Designing a minibinder for 4a-hydroxytetrahydrobiopterin dehydratase

The target is 4a-hydroxytetrahydrobiopterin dehydratase from Gammaproteobacteria.

Target sequence: MQLPTIHESWRLERNATGLARQFSFESYSQTRRFLDALADLSEREGYYPNLNFNRTQVNVGIEADAKTLGSKEYGFAAQTDTLISDRLVDEGE

Starting binder sequence: SNPAKVYINAWVEIDEDGKIFIEEEIADIESEEEVPEEALEEILEKAKEYIEENADFFGEDDNFFEVIFNHRFDGQPFRVFVKVKRLN

Co-folded model of the target and the binder:
Amino acid sequence: MQLPTIHESWRLERNATGLARQFSFESYSQTRRFLDALADLSEREGYYPNLNFNRTQVNVGIEADAKTLGSKEYGFAAQTDTLISDRLVDEGE
Amino acid sequence: SNPAKVYINAWVEIDEDGKIFIEEEIADIESEEEVPEEALEEILEKAKEYIEENADFFGEDDNFFEVIFNHRFDGQPFRVFVKVKRLN
Repeated sequence: MQLPTIHESWRLERNATGLARQFSFESYSQTRRFLDALADLSEREGYYPNLNFNRTQVNVGIEADAKTLGSKEYGFAAQTDTLISDRLVDEGE
Repeated sequence: SNPAKVYINAWVEIDEDGKIFIEEEIADIESEEEVPEEALEEILEKAKEYIEENADFFGEDDNFFEVIFNHRFDGQPFRVFVKVKRLN
């Protein structure tokens, strides 16, 4: 089965054992809404990414359990991509 | 799927040369079992590394950011929550 398509802004990190993407928002309210949605997604999937965030920016980091990125990691990245479909600002570009 | 949770407060000063100084304290631990001191030592060091790697967030949001990461010690899973504040 092929890996899910993910947004072009995801980057390979940690010697290709991780994926990372930065999300940027216009306000703290939009940032909180994204964080809440991401938390809900994490609970549904049983997968918990690394996060680094301030009032308007969220870095989401996905690390492979088995040192190889697979469909689980790409799937979570793809589902994270869907959380910004409406009024949220995408990475500022 | 039920990791121990470790909550850390961190305070950061950045000097005139851009060098980062970090003070950390464990604010709380939520665990069904006692957490080994060695696990906490690894967690605190890893938190310091994340703070140093992401210190540029202070320039965007002035004085605050949060880091959340996973850690394992002897197969025991942890989720770590760090609140970071800049003092200067």

All structures and binding outcomes described here are computed predictions, not measurements.

What does I68→W do in the binder's third strand?

Prediction: It leaves predicted binding about the same. Like isoleucine, tryptophan forms a backbone hydrogen bond with target L51 and rests against target L51 and F53, so the larger side chain finds no new partner. The starting design remains the template, the sequence on which the next variant is built.

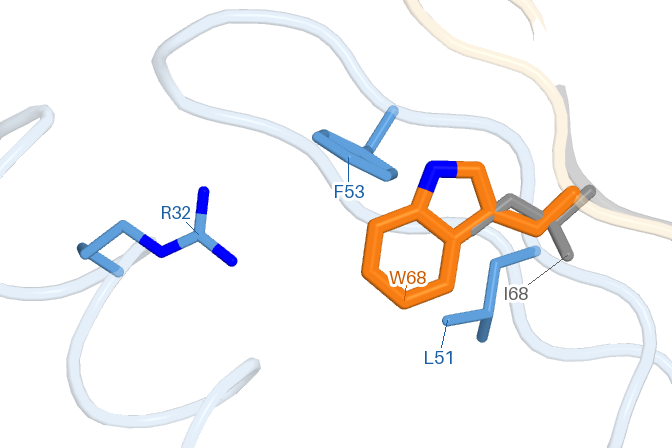
I68→W beside target R32, L51 and F53, with the old side chain in gray, the new one in orange and target residues in blue. Each close-up shows one of several predicted models, with close polar atoms joined by dashes; the text follows the consensus of the predictions, so the two can differ.

How does the binder fare with F69→H + R79→N, in its third and fourth strands?

Prediction: This variant is a much poorer predicted binder and is dropped. Histidine keeps the contact with target N50. R79 lay against target Y48 and hydrogen-bonded to the backbone of target P49, whereas the shorter asparagine only grazes Y48. That lost reach is a likely cause, though the substitutions are not tested separately.

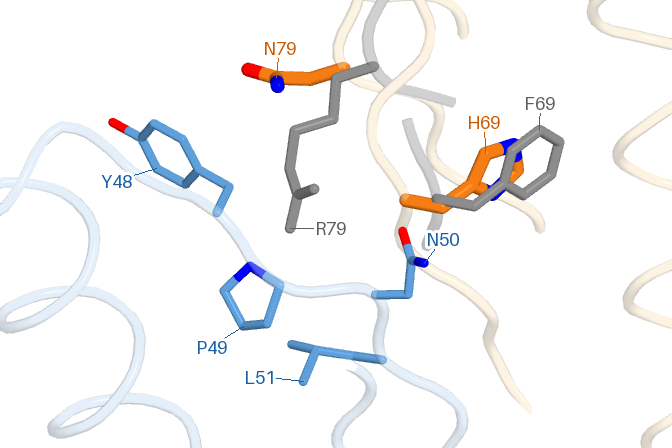
R79→N + F69→H near target Y48, P49, N50 and L51.

What happens with F65→H, early in the third strand?

Prediction: Modelled binding hardly changes, and the template stays. Histidine sits against target N54 as phenylalanine did, suggesting that a smaller, more polar ring can do the same job. Elsewhere, binder N54 gains a hydrogen bond to target N59 and binder V67 meets target N52, without evident benefit.

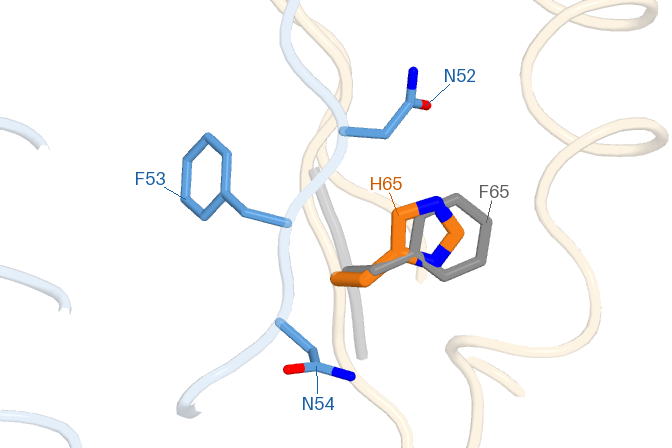
F65→H near target N52, F53 and N54.

What follows from E53→D + N70→F, in the helix and third strand?

Prediction: The pair is predicted to weaken binding and is not kept. Binder N70 hydrogen-bonded to the backbone of target Y48 and, through its own backbone, to target N50. Phenylalanine merely leans on Y48. Binder R79 also exchanges its bond to target P49 for a salt bridge with target E43, while D53 loses a faint contact with target R14. The disrupted hydrogen bonds probably matter most.

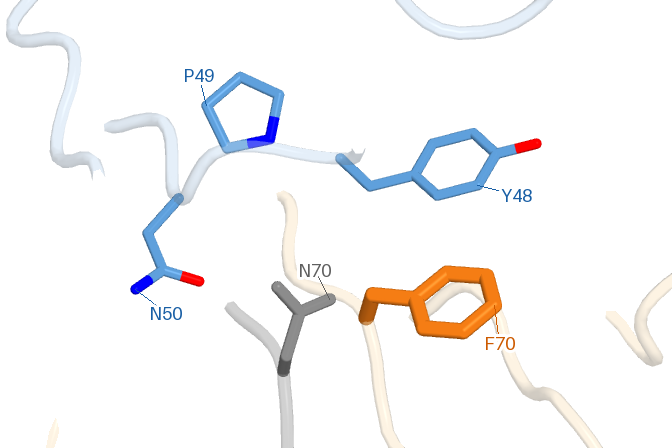
N70→F beside target Y48, P49 and N50.

How does I68→M compare with the template?

Prediction: The two are about equal in predicted binding, so the template is unchanged. Methionine preserves the backbone bond to target L51 and the nonpolar contacts with target L51 and F53. This patch appears to accept hydrophobic side chains of quite different shapes.

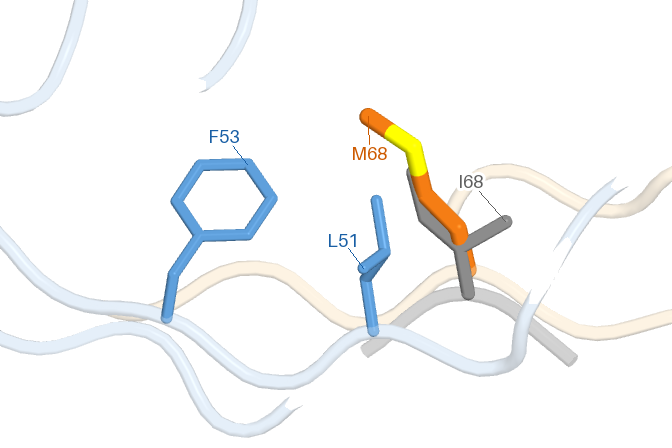
I68→M with target L51 and F53.

What is the effect of V67→I, one position earlier in the strand?

Prediction: Computed binding is essentially unaffected, and valine stays. Both side chains only brush target L51 and N52, so the extra carbon adds no firm contact.

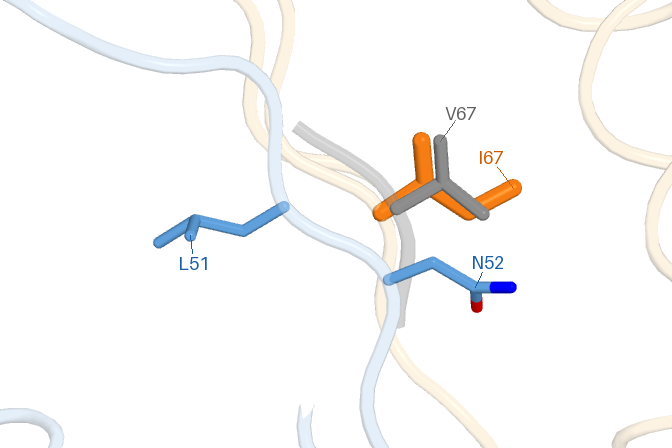
V67→I near target L51 and N52.

What does E66→K + R79→N do to the complex?

Prediction: It is predicted to destabilize the complex severely and is discarded. In the template, binder E66 lies against target F53 and pairs with its backbone, while binder R79 holds target Y48 and P49. The variant cannot be placed reliably on the target, so its contacts explain nothing. R79→N has now appeared in both of the large losses, but the charge reversal at position 66 may contribute.

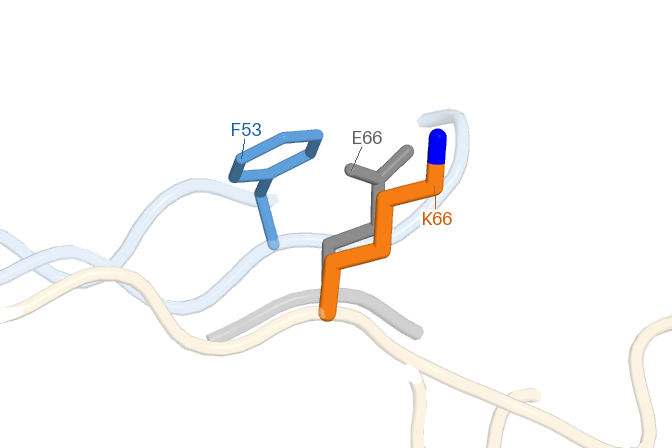
E66→K with target F53.

How do the loop substitutions E60→N + D61→L perform together with E66→F + R79→L?

Prediction: Predicted binding is far weaker, and none is retained. Binder N60 stays clear of the target, L61 reaches target N54, and F66 maintains the contacts with target F53. Leucine at 79 still touches target Y48 but has no side-chain donor for the backbone of target P49. This suggests that nonpolar contact alone cannot replace arginine, although the other changes cloud the comparison.

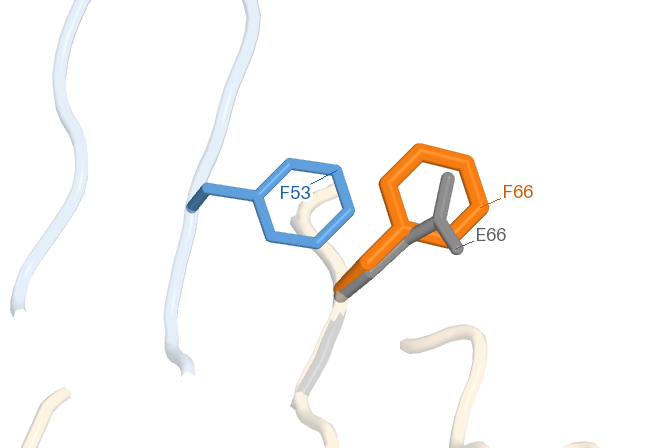
E66→F beside target F53.

What comes of F57→L + N63→D, in the helix and the following loop?

Prediction: The variant is a better predicted binder and becomes the template. Leucine keeps phenylalanine's contacts with target N52 and F53, gives up target N59, and makes a backbone hydrogen bond to target N54. Binder D63 comes just within reach of target R55, a complementary charge. Binder D62 and V67 also settle against target N54 and N52, respectively. A smaller side chain may let this region seat more closely, but neither substitution can be credited alone.

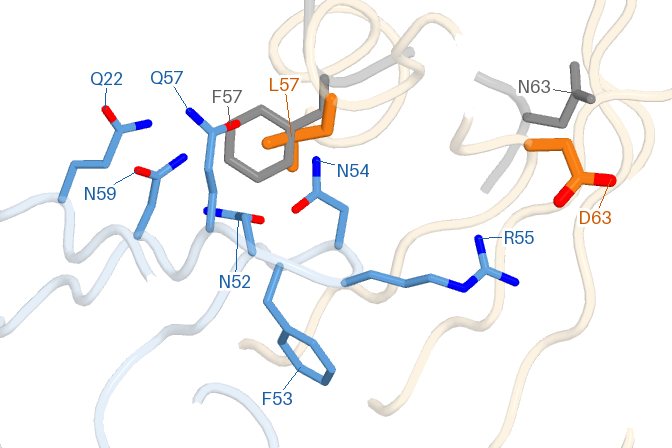
F57→L + N63→D among target residues including N52, F53, N54, R55 and N59.

How does the new template respond to E66→D + I68→L + N70→D + R79→E?

Prediction: The set is predicted to weaken binding and is left behind. Backbone pairing with target L51 and F53 survives, although binder L68 no longer touches F53. Binder D70 loses the hydrogen bonds to target Y48 and N50, and E79 has no lasting contact at all. Carboxylates cannot donate hydrogen bonds to backbone carbonyls, which may explain their poor fit beside the target's Y48–P49 loop.

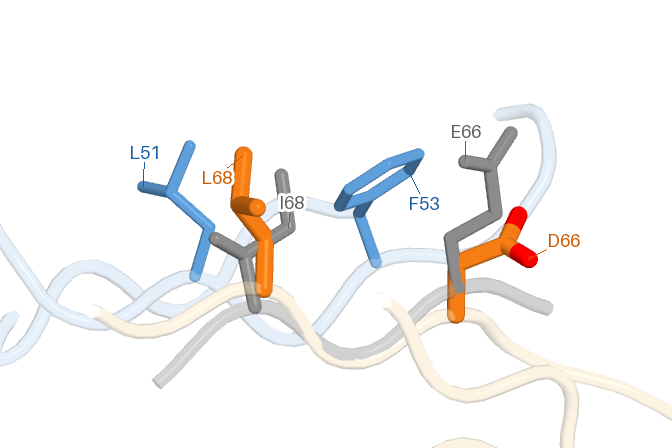
I68→L + E66→D against target L51 and F53.

What about F65→W + V67→N, both in the third strand?

Prediction: Together they are predicted to destabilize the complex, so the template stands. Tryptophan only skims target F53 and N54, where phenylalanine sat firmly against N54. Binder N67 still touches target N52 but forms no hydrogen bond, and binder L57 loses target F53. The bulky indole may disturb the local fit.

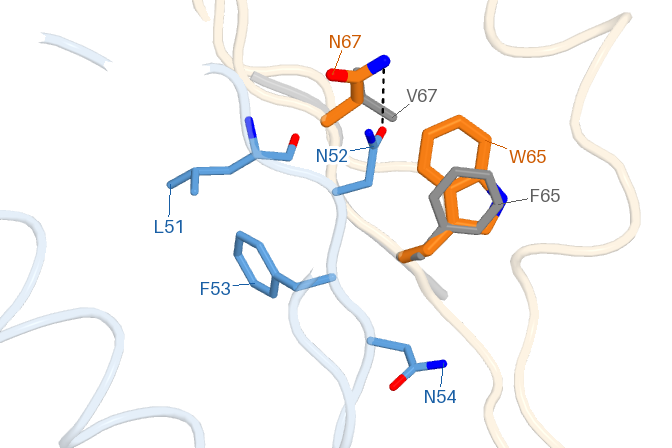
F65→W + V67→N near target L51, N52, F53 and N54.

What does V67→L do on its own?

Prediction: It makes no appreciable difference to predicted binding and is not adopted. Leucine meets target N52 just as valine does. As with isoleucine, extra hydrocarbon seems to offer little to this polar neighbor.

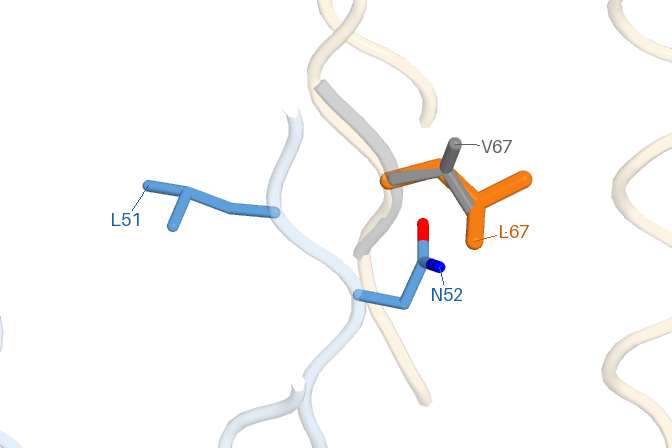
V67→L near target L51 and N52.

How does F69→L affect the interface?

Prediction: The result is a poorer predicted binder, and phenylalanine stays. Leucine actually makes firmer contact with target N50, and other contacts appear, including a salt bridge from binder E53 to target R14. However, binder R79 loses its hydrogen bond to target P49. The ring may help position that arginine, which would mean F69→H could also have contributed to the earlier loss.

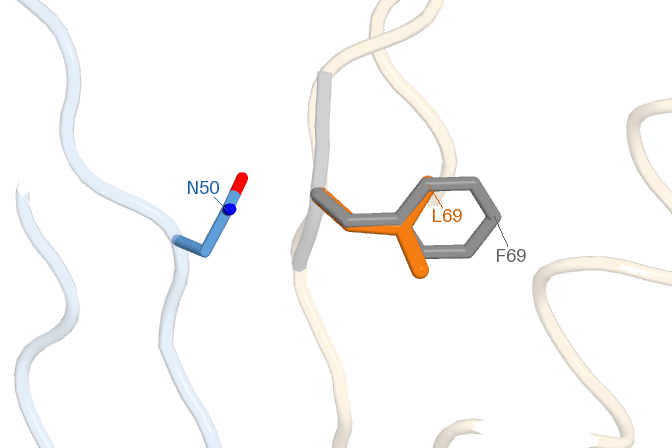
F69→L beside target N50.

What happens when D63→S + F65→Y are combined?

Prediction: Modelled binding weakens, and the pair is set aside. Tyrosine retains the contact with target N54, while serine gives up aspartate's light touch on target R55. Removing a negative charge near that arginine could be responsible, as could the added hydroxyl on the ring. These small contact changes do not settle it.

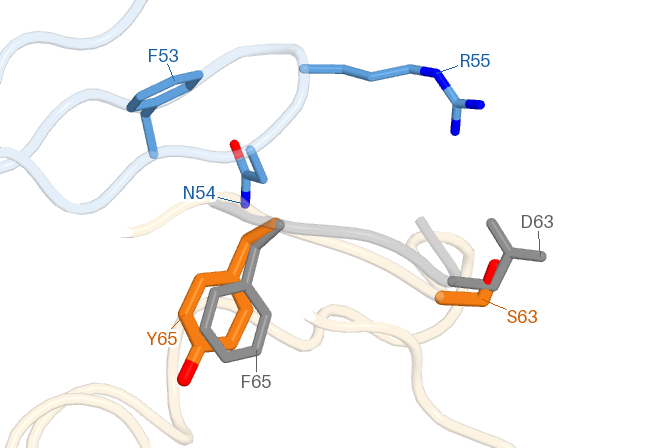
F65→Y + D63→S near target F53, N54 and R55.

What is the effect of A4→P + E24→G + I29→V + H71→Y, spread over the binder's first three strands?

Prediction: Computed binding stays about level, and the template is retained. None of these positions holds a contact with the target before or after. Proline and glycine often disrupt strands, however, so this result is no assurance that the binder would fold equally well.

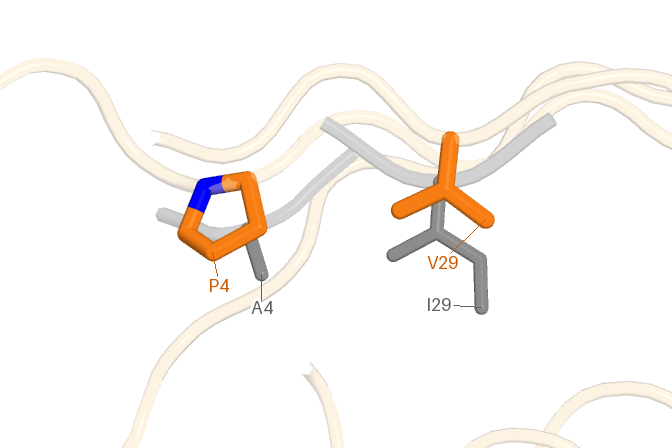
A4→P + I29→V, with no target residue close enough to be drawn.

What does P3→M do near the binder's N-terminus?

Prediction: This substitution is predicted to strengthen binding and joins the template. Proline did not engage the target, but the long, flexible methionine reaches target Y48, the ring that binder R79 also contacts. Covering more of that aromatic surface plausibly explains the gain, which comes even though binder V67 loses target N52 and binder N70 loses its backbone bond to target N50.

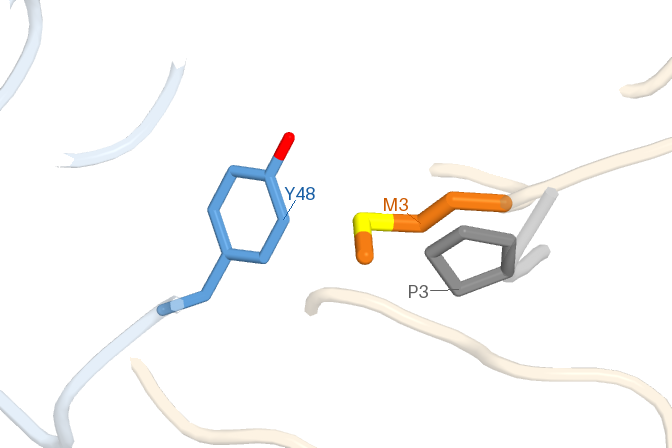
P3→M beside target Y48.

How does E66→D + R79→M fare on this template?

Prediction: The complex is predicted to be strongly destabilized, and both are rejected. Aspartate preserves the contacts with target F53. Methionine at 79 touches target Y48 but, like leucine, cannot supply the hydrogen bond to target P49. Binder M3 also loses Y48 and binder L57 loses F53. Every variant replacing R79 has fared worse, which implicates the arginine, though it is never changed alone.

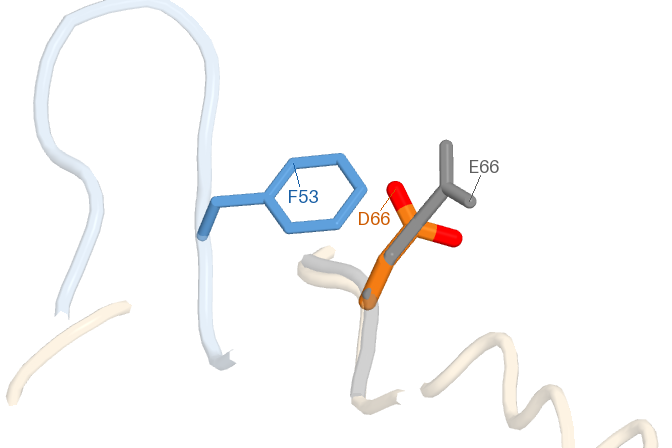
E66→D with target F53.

What results from Y50→K + G59→T + F64→D + V67→T, spanning helix, loop and third strand?

Prediction: The combination is predicted to stabilize the complex and becomes the template. Binder D64 forms a salt bridge with target R55, where phenylalanine only grazed target N54. Binder T67 keeps valine's branched shape but adds a hydroxyl, and both it and binder N54 gain hydrogen bonds to target N52. Binder T59 lightly touches target N54. Meanwhile, K50 gives up tyrosine's hydrogen bond to target N50 and sits near the like-charged target R14. The new polar pairings probably outweigh that cost, but their separate contributions are unknown.

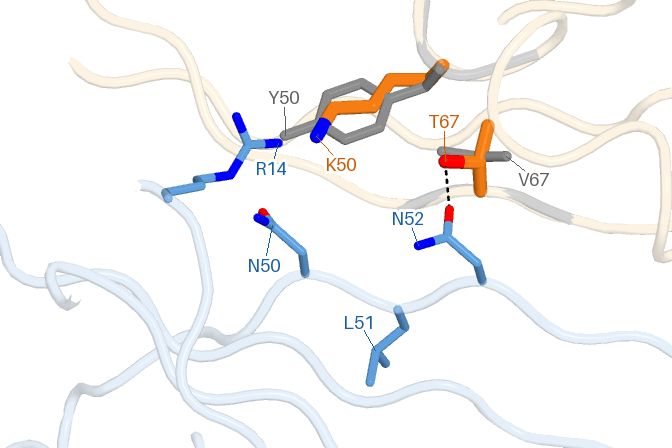
Y50→K + V67→T near target R14, N50, L51 and N52.

What does D61→E do in the loop after the helix?

Prediction: Predicted binding holds steady, and aspartate stays. Both acids make only glancing contact with target R55, so the extra length brings no new interaction.

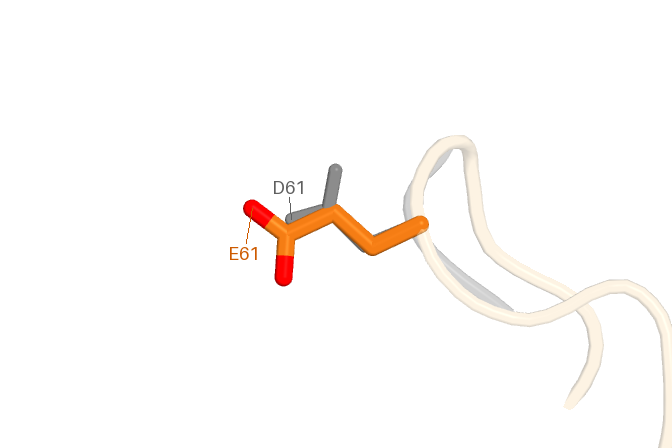
D61→E, with no target residue close enough to be drawn.

The best design overall carries P3→M + Y50→K + F57→L + G59→T + N63→D + F64→D + V67→T. It is a far better predicted binder than the starting design, and its interface is modelled with confidence.

Final binder sequence: SNMAKVYINAWVEIDEDGKIFIEEEIADIESEEEVPEEALEEILEKAKEKIEENADLFTEDDDDFETIFNHRFDGQPFRVFVKVKRLN

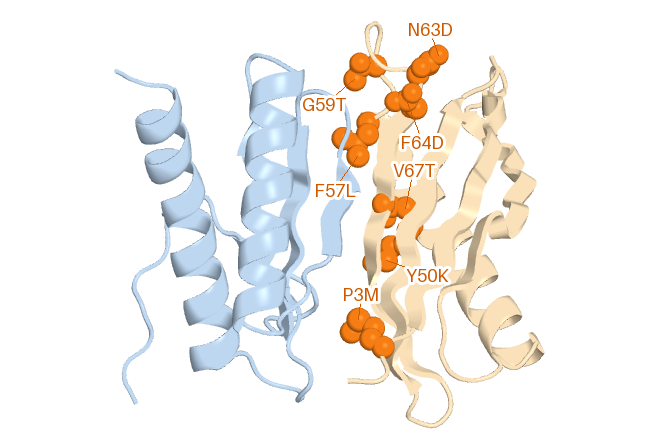
The whole final complex, with the target in pale blue, the binder in pale orange and side chains that differ from the start as orange spheres.

The predictions favor a binder that pairs a strand with the target's backbone at L51 and F53, here through binder E66 and I68. Position 68 accepts isoleucine, methionine or tryptophan about equally. At the target's Y48–P49 loop, they favor hydrogen-bond donors, namely binder R79 and N70, with methionine at position 3 against the Y48 ring and phenylalanine retained at 69.

Toward the other end of the strand, the favored designs meet target N52 with polar side chains, binder N54 and T67, and place leucine at 57 against target N52 and F53. A modest ring at 65, phenylalanine or histidine, suits target N54. Acidic residues suit target R55, which forms salt bridges with binder D62 and D64. Support for L57, D64 and T67 comes from combined substitutions, and binder K50, close to target R14, may simply have been carried along.

The predictions argue against replacing R79, putting an aromatic or acidic residue at 70, or exchanging F69 for leucine. Less certainly, they discourage larger rings at 65 and removing the charge at 63. Extra hydrophobic bulk at 67 or 68 brings no predicted gain.